Biochemist: A methionine in a loop between helices stands out at this site on UPF0342 protein gbs1446 from Streptococcus agalactiae.

The target sequence is: MANVYDLANELERAVRALPEYQAVLTAKAAIENDADAQVLWQDFLAAQSKVQEMMQSGQMPSQEEQDEMSKLGEKIESNDLLKVYFDHQQRLSVYMSDIEKIVFAPMQDLM

The starting antibody Fv is: VH: QVQLQQWGAGLLKPSETLSLTCAVYGGSFSNFAVSWIRQPPGKGLEWIGEILQEGLAYYNPSLKSRVTMSVDTSKNQFSLKVSSVTAADTAVYFCARRLYTQFYMDVWGKGTTVTVSS VL: QSVLTQPPSASGTPGQRVSISCSGSSSNIGSYYVWWYQQLPGTAPKLLIFDNNNRPSGVPDRFSGSKSGTSASLAISGLRSEDEADYYCAALGSGRGPYVFGTGTKVTVL

The two are predicted to dock like this:
Amino acid sequence: MANVYDLANELERAVRALPEYQAVLTAKAAIENDADAQVLWQDFLAAQSKVQEMMQSGQMPSQEEQDEMSKLGEKIESNDLLKVYFDHQQRLSVYMSDIEKIVFAPMQDLM
Amino acid sequence: QVQLQQWGAGLLKPSETLSLTCAVYGGSFSNFAVSWIRQPPGKGLEWIGEILQEGLAYYNPSLKSRVTMSVDTSKNQFSLKVSSVTAADTAVYFCARRLYTQFYMDVWGKGTTVTVSS
Amino acid sequence: QSVLTQPPSASGTPGQRVSISCSGSSSNIGSYYVWWYQQLPGTAPKLLIFDNNNRPSGVPDRFSGSKSGTSASLAISGLRSEDEADYYCAALGSGRGPYVFGTGTKVTVL
Repeated sequence: MANVYDLANELERAVRALPEYQAVLTAKAAIENDADAQVLWQDFLAAQSKVQEMMQSGQMPSQEEQDEMSKLGEKIESNDLLKVYFDHQQRLSVYMSDIEKIVFAPMQDLM
Repeated sequence: QVQLQQWGAGLLKPSETLSLTCAVYGGSFSNFAVSWIRQPPGKGLEWIGEILQEGLAYYNPSLKSRVTMSVDTSKNQFSLKVSSVTAADTAVYFCARRLYTQFYMDVWGKGTTVTVSS
Repeated sequence: QSVLTQPPSASGTPGQRVSISCSGSSSNIGSYYVWWYQQLPGTAPKLLIFDNNNRPSGVPDRFSGSKSGTSASLAISGLRSEDEADYYCAALGSGRGPYVFGTGTKVTVL
């Protein structure tokens, strides 16, 4: 009879085995193996951090920063490897949200 | 295809608390903020504030003392509360998505009509 | 200066060209990109033009935007009855809140 921690570890392994999880891993590896996609990926991560910092601090972007973000958005929308990654990430996110709802249902009963 | 669905109370009395919810379905990106915007009858648009998926919010200074936003990230549900409402808070309330890599709101909900009686 | 000024109305007959002005200042349009939203009666705003003159996928090319100095313009060529709507310009701005909206223009198709 498995205890709660053994079941949690089994769930973690099952999530890693999901086709949806593997699809995200494959898409991420494809980005890492393509020079143009990897540069764009790093630009995407930096843009997220920069915009988040601006919004948190109340700073407004310069015109030059706005131009850079507009061009980045166009590049992201046209890159097939990033598009595949984001599509798979979204699908996995839905699946994980369903699992979380099941796991946390008992806590809702205590509230 | 991204869709924003809204719901909440439509008719309130003065001094009550307005409570609205916005749920985000679909989309190719998972990292976004939700802005709330209101439109009084026959008037233009007023930005209320914005909340990140991580729960960090910032507000229009003119409303900040009365407004609270929250997010349930497991459901992609974003909530707006406006306390101590008056007739001046009568408006259609919209939620809108902003991707973290851009400054404009690209997809809007259908809006929720809120009426505060006198 | 926390608002962008638009004419309250504009009208035309089908097939005509209608232009909508949006007047701001150096603290908003003069420093930042302009966006345009279309709001059909009883519906939510829809992004029509972003970053001064770009159209999202699905927006007809008869909609065009431009910006000069502290002013912007939306043009609708080949006006159709389904274009009857309210139109709002928007931009980032310094001051209270990061977003500044236009006063709105109701377009009527005669």

How do they meet?

Structural biologist: All structures and effects on binding here come from a model's predictions, not from measurement. H: and L: mark the heavy and light chains, target residues have no prefix, and numbering is sequential along each chain.

That methionine, Met60, lies against L:Tyr32, L:Leu92 and L:Pro98. Nearby, H:Phe103 nestles among Val51, Met54, Pro61, Gln66 and Met69, while H:Phe29 covers Ile76, Glu77 and Phe86. Each step is compared with the reference, the best design so far.

Biochemist: What happens with H:S28Y and H:R98G?

Structural biologist: H:Ser28 in CDR-H1 grazes Phe86 and Asp87, and H:Arg98 in CDR-H3 grazes Val51 and Met55. The pair ranks worse. The model cannot place this antibody reliably, so contacts offer no explanation. Glycine might loosen CDR-H3, but either replacement could be responsible.

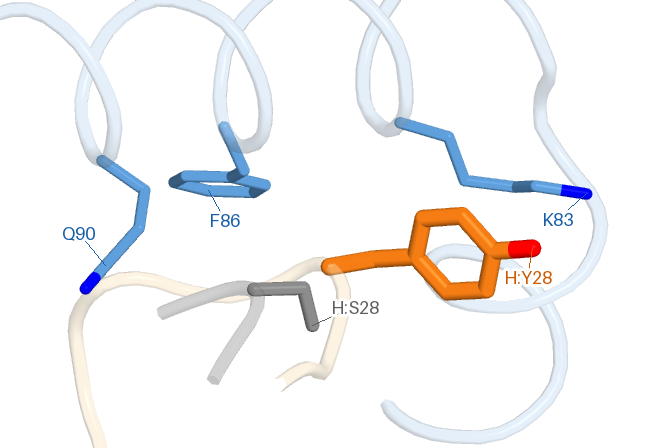
H:S28Y near Lys83, Phe86 and Gln90, with the old side chain gray, the new one orange and target residues blue. Dashes in these pictures mark polar contacts in a single prediction; the description keeps to bonds found in a majority of the models.

Biochemist: What about H:N31L, H:L56V and H:Y58M?

Structural biologist: H:Asn31 in CDR-H1 has no consistent partner. In CDR-H2, H:Leu56 brushes Gln56 and H:Tyr58 rests on Met55. The modelled interface improves, making this the reference.

The antibody shifts, with H:Leu31 meeting Phe44 and Gln48, H:Val56 skimming Met55 and Gln56, and H:Met58 staying on Met55. Leucine plausibly suits the nonpolar ring of Phe44 better than asparagine does, though this step cannot separate the three replacements.

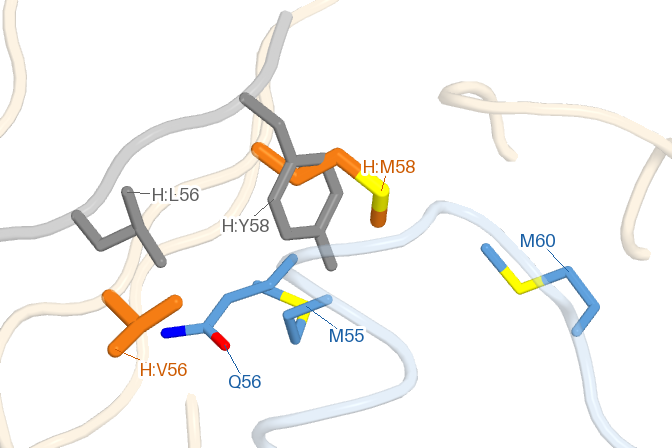
H:Y58M and H:L56V beside Met55, Gln56 and Met60.

Biochemist: And H:M58F alone?

Structural biologist: H:Met58 lies against Met55. With phenylalanine, the design is predicted to bind worse. The ring reaches Gln52, Met55 and Gln56, but the antibody moves, and H:Glu50 and H:Leu52 both lose Met55. A rigid ring may disturb packing that flexible methionine accommodates.

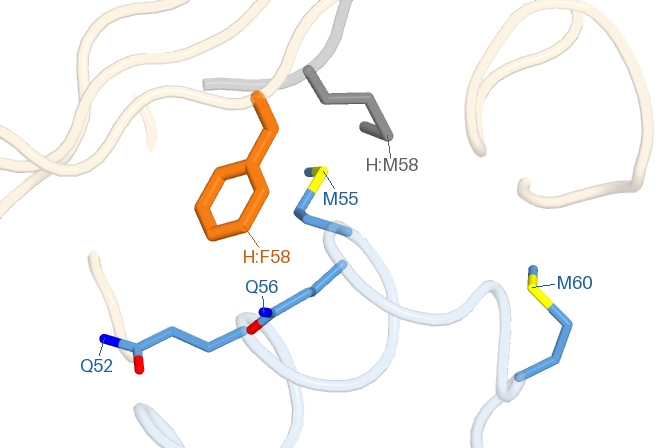
H:M58F with Gln52, Met55, Gln56 and Met60.

Biochemist: What does H:M58Y do?

Structural biologist: It swaps the methionine on Met55 back to the original tyrosine. This is computed to be unfavorable, and no dependable pose emerges to show why. It does isolate a preference for methionine over tyrosine in this background.

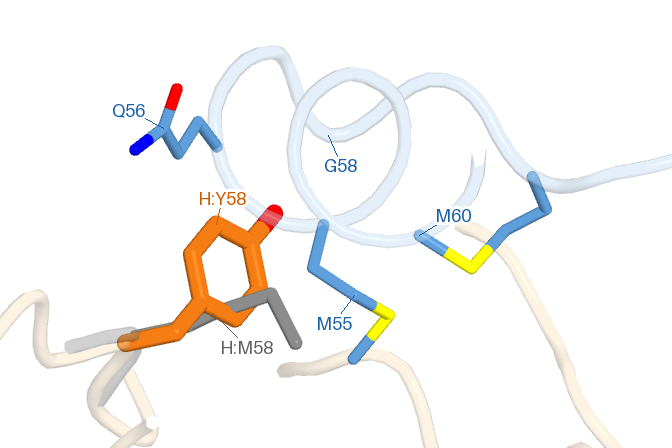
H:M58Y near Met55, Gln56 and Met60, with the old binder laid onto the new pose.

Biochemist: How about L:L92F?

Structural biologist: L:Leu92 in CDR-L3 sits against Met60. The design is more likely to bind, by the model, and becomes the reference. Phenylalanine keeps the same partner, so the gain probably reflects fit: an aromatic face offers a broad surface for methionine's polarizable sulfur.

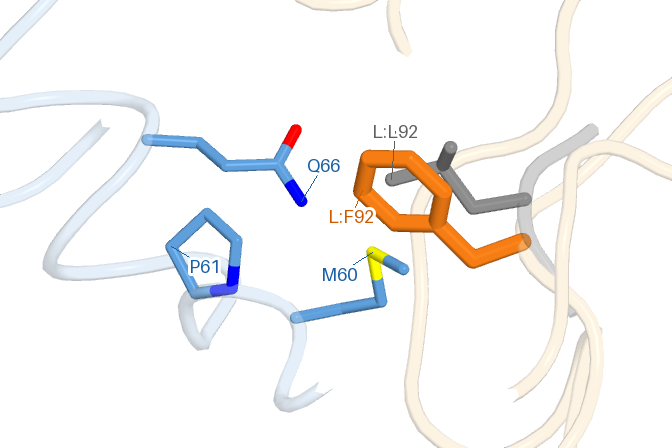
L:L92F beside Met60, Pro61 and Gln66.

Biochemist: And L:N52Y?

Structural biologist: L:Asn52 in CDR-L2 just reaches Gln63. The modelled interface deteriorates. Tyrosine finds no lasting partner, while L:Tyr33 loses its packing against Gln66 and H:Glu54 its hydrogen bond to Gln52. The added bulk may unsettle other contacts without supplying its own.

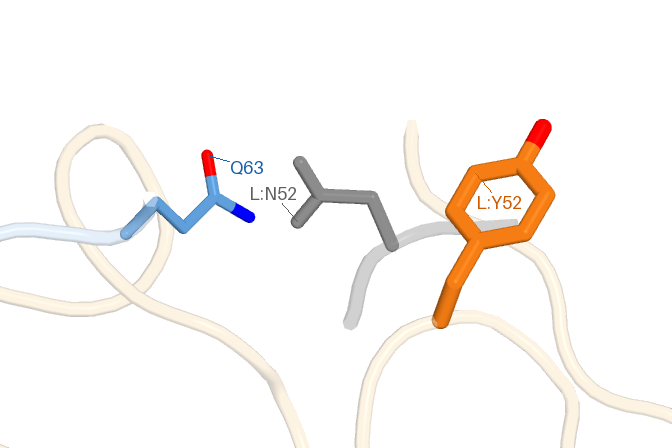
L:N52Y with Gln63.

Biochemist: What comes of H:E54S, H:M58W and H:Y100L?

Structural biologist: H:Glu54 in CDR-H2 hydrogen-bonds to Gln52, H:Met58 now touches Met55 and Met60, and H:Tyr100 in CDR-H3 lies on Gln48 and Val51. The ranking is about the same, so the reference stays.

Serine keeps the hydrogen bond, leucine keeps both partners, and tryptophan adds Gly58 to the two methionines. Preserved contacts may explain the tie. A ring at H:58 is thus tolerable in this combination, although opposing effects could be cancelling.

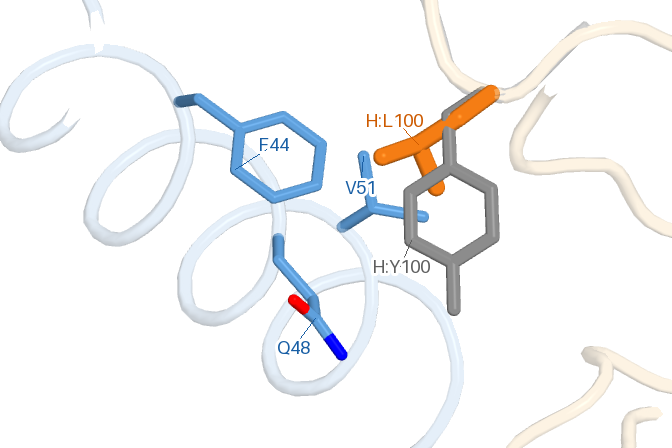
H:Y100L near Phe44, Gln48 and Val51.

Biochemist: What about H:S28Y, H:Y100F and L:L92's successor changing again, L:F92W?

Structural biologist: H:Ser28 brushes Glu77, H:Tyr100 contacts Gln48 and Val51, and L:Phe92 covers Met60. This combination probably ranks worse and is not kept.

H:Tyr28 meets Asp87, H:Phe100 adds Phe44 and Ala47, and L:Trp92 retains Met60. However, H:Leu31 loses Phe44, and the hydrogen bond from H:Glu54 to Gln52 disappears. Those losses may outweigh the gains.

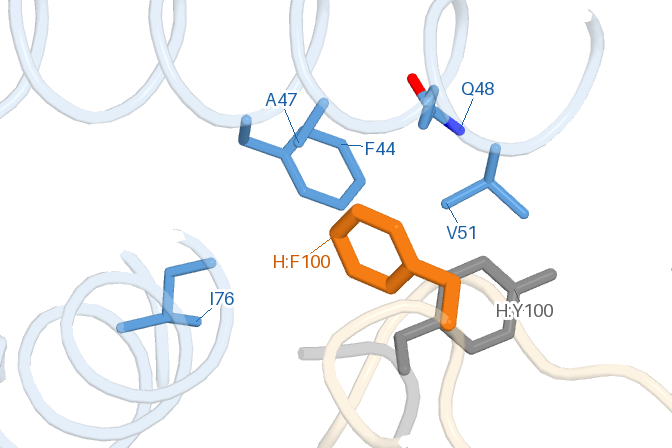
H:Y100F among Phe44, Ala47, Gln48, Val51 and Ile76.

Biochemist: Suppose H:Y100F and L:F92W come with H:E54N instead?

Structural biologist: The two rings start with those same partners, and H:Glu54 with its bond to Gln52. Predicted binding is essentially unchanged, and the reference stands.

H:Phe100 contacts Phe44, Ala47, Gln48 and Ile76, and L:Trp92 spans Met54 and Met60, but H:Asn54 only skims Gln48 and Gln52. Extra nonpolar packing may offset the lost hydrogen bond.

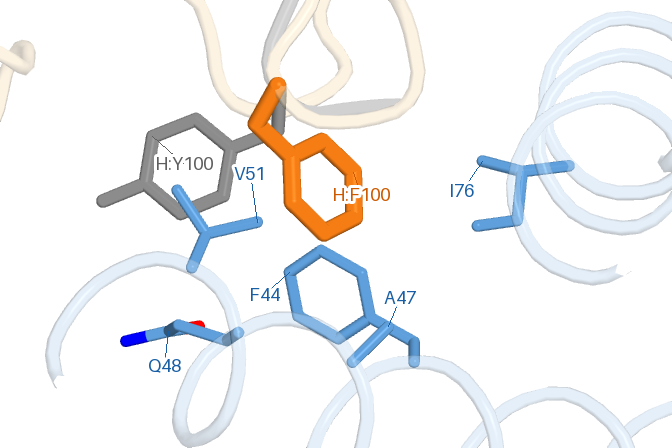
H:Y100F with Phe44, Ala47, Gln48, Val51 and Ile76.

Biochemist: How do H:S28R and H:V56M fare?

Structural biologist: H:Ser28 lightly touches Glu77, and H:Val56 rests on Gln56. The design ranks about level with the reference and is not carried forward.

Arginine forms a salt bridge with Glu77 but also lies against the positive Lys83, so repulsion may cancel attraction. Methionine spreads over Gln52, Met55 and Gln56, while H:Leu52 and H:Glu54 lose packing against Gln52.

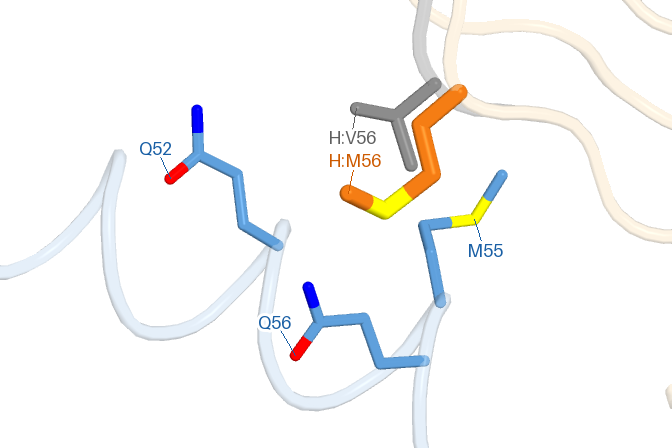
H:V56M beside Gln52, Met55 and Gln56.

Biochemist: And H:F29Y, H:L52Y and H:F103Q?

Structural biologist: H:Phe29 touches Phe86, and H:Leu52 in CDR-H2 covers Val51, Gln52 and Met55. H:Phe103 in CDR-H3 sits among Met54, Pro61, Gln66 and Met69. The design is predicted to bind far worse, with no trustworthy placement.

All three replacements bring polar groups into largely nonpolar contacts, and glutamine also removes a well-surrounded ring. That is a likely cause, but the blame cannot be divided.

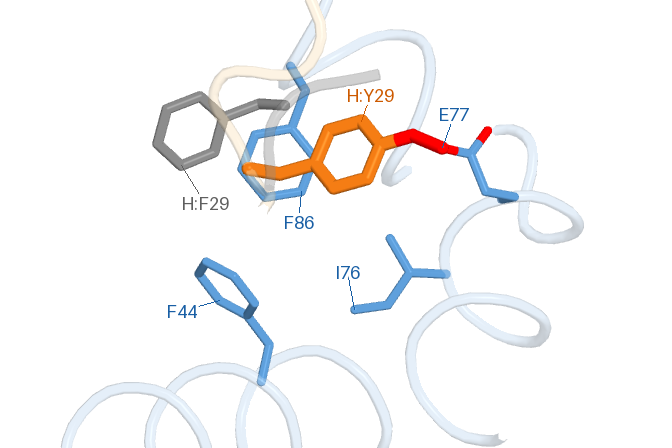
H:F29Y near Phe44, Ile76, Glu77 and Phe86, with the old binder laid onto the new pose.

Biochemist: What does L:R96T change?

Structural biologist: L:Arg96 in CDR-L3 has only a glancing contact with Gly58. The replacement is computed to be roughly neutral, so arginine stays. Threonine makes no persistent contact, suggesting that this peripheral position contributes little with either residue.

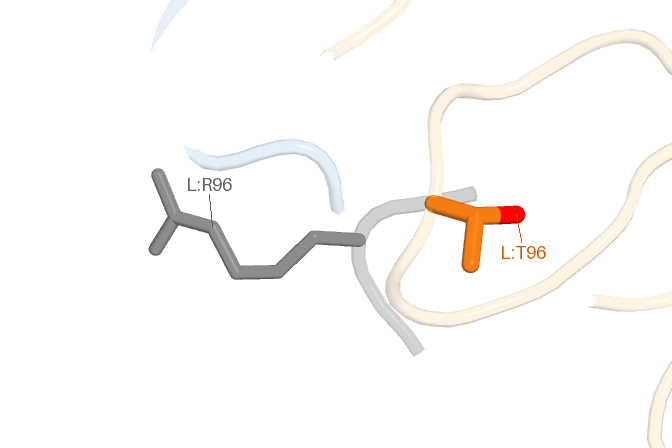
L:R96T, with the old binder laid onto the new pose and no target residue close enough to draw.

Biochemist: And H:Q102R?

Structural biologist: H:Gln102 in CDR-H3 has no regular partner on the target. The design ranks better and becomes the reference. Arginine makes a salt bridge with Glu77, probably because it supplies both reach and positive charge. Unlike arginine at H:28, it shows no close approach to Lys83.

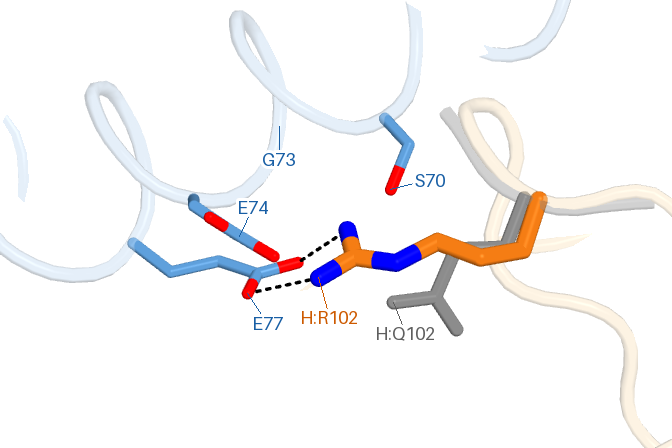
H:Q102R with Ser70, Gly73, Glu74 and Glu77.

Biochemist: What about H:M58V with L:G97Y?

Structural biologist: H:Met58 spans Met55 and Met60, while L:Gly97 in CDR-L3 makes no stable contact. By the model, this design is less likely to bind. Valine keeps Met55 but loses Met60, and tyrosine gains no partner. Valine may be too short, or the light-chain loop may need glycine's flexibility.

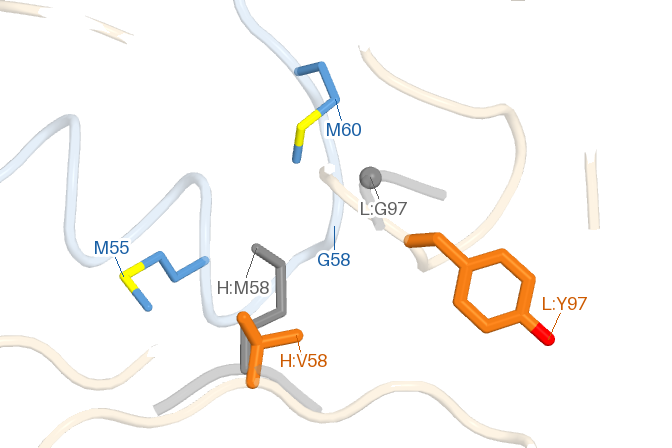
H:M58V and L:G97Y near Met55, Gly58 and Met60.

Biochemist: How does L:Y32L turn out?

Structural biologist: L:Tyr32 in CDR-L1 leans on Met60. The ranking hardly moves, and the reference keeps tyrosine. Leucine gives up Met60 and merely brushes Gln63. Perhaps the other side chains around Met60 cover it well enough.

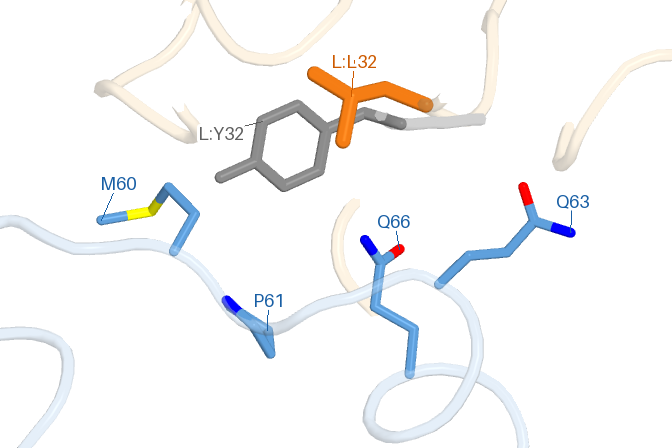
L:Y32L with Met60, Pro61, Gln63 and Gln66.

Biochemist: And H:Y100F with L:D51N?

Structural biologist: H:Tyr100 lies on Gln48 and Val51, while L:Asp51 in CDR-L2 sits near Asp67, another negative charge. The modelled interface improves slightly, and both replacements are kept.

Phenylalanine moves onto Phe44 and Ala47, and asparagine grazes Gln66 and Asp67. Relief of repulsion, more nonpolar packing, or both could account for it. Neither replacement appears alone, and earlier combinations containing H:Y100F bring no gain.

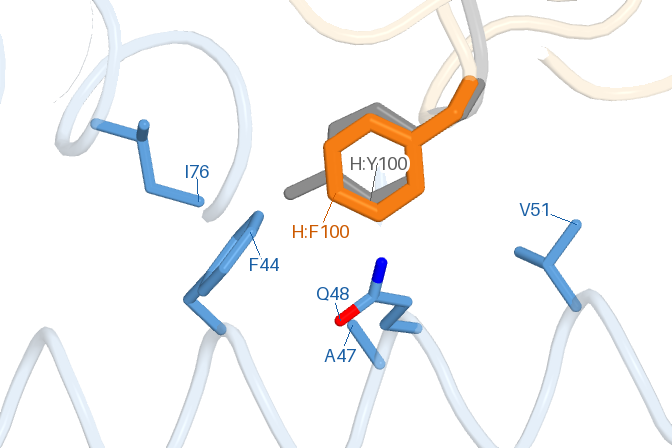
H:Y100F beside Phe44, Ala47, Gln48, Val51 and Ile76.

Biochemist: Which design is best overall?

Structural biologist: That one, carrying H:N31L, H:L56V, H:Y58M, H:Y100F, H:Q102R, L:D51N and L:L92F. It ranks far better than the start, with moderate confidence in its predicted interface.

Its sequence is: VH: QVQLQQWGAGLLKPSETLSLTCAVYGGSFSLFAVSWIRQPPGKGLEWIGEILQEGVAMYNPSLKSRVTMSVDTSKNQFSLKVSSVTAADTAVYFCARRLFTRFYMDVWGKGTTVTVSS VL: QSVLTQPPSASGTPGQRVSISCSGSSSNIGSYYVWWYQQLPGTAPKLLIFNNNNRPSGVPDRFSGSKSGTSASLAISGLRSEDEADYYCAAFGSGRGPYVFGTGTKVTVL

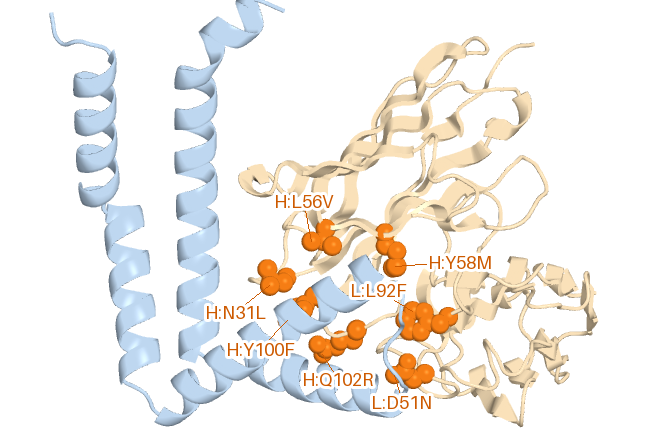
The whole final complex, with the target pale blue, the binder pale orange and side chains that differ from the start as orange spheres.

Biochemist: So what does this target want from a binder?

Structural biologist: The predictions favor nonpolar cover for its methionines, plus a well-placed positive charge. The clearest support is for flexible methionine at H:58 across Met55 and Met60, phenylalanine at L:92 against Met60 and Pro61, and arginine at H:102 opposite Glu77.

With evidence only from combined replacements, they also favor keeping H:Phe103 against Met54 and Met69, H:Leu52 against Val51 and Met55, and H:Phe29 against Phe86. The same caution applies to nonpolar side chains at H:31 and H:100 beside Phe44, and a neutral one at L:51 beside Asp67.

They argue against making H:29, H:52 and H:103 more polar together, putting phenylalanine or tyrosine at H:58, and adding bulky rings that find no partner. Like charges in close proximity are probably worth avoiding too, and a new contact should be weighed against those it displaces.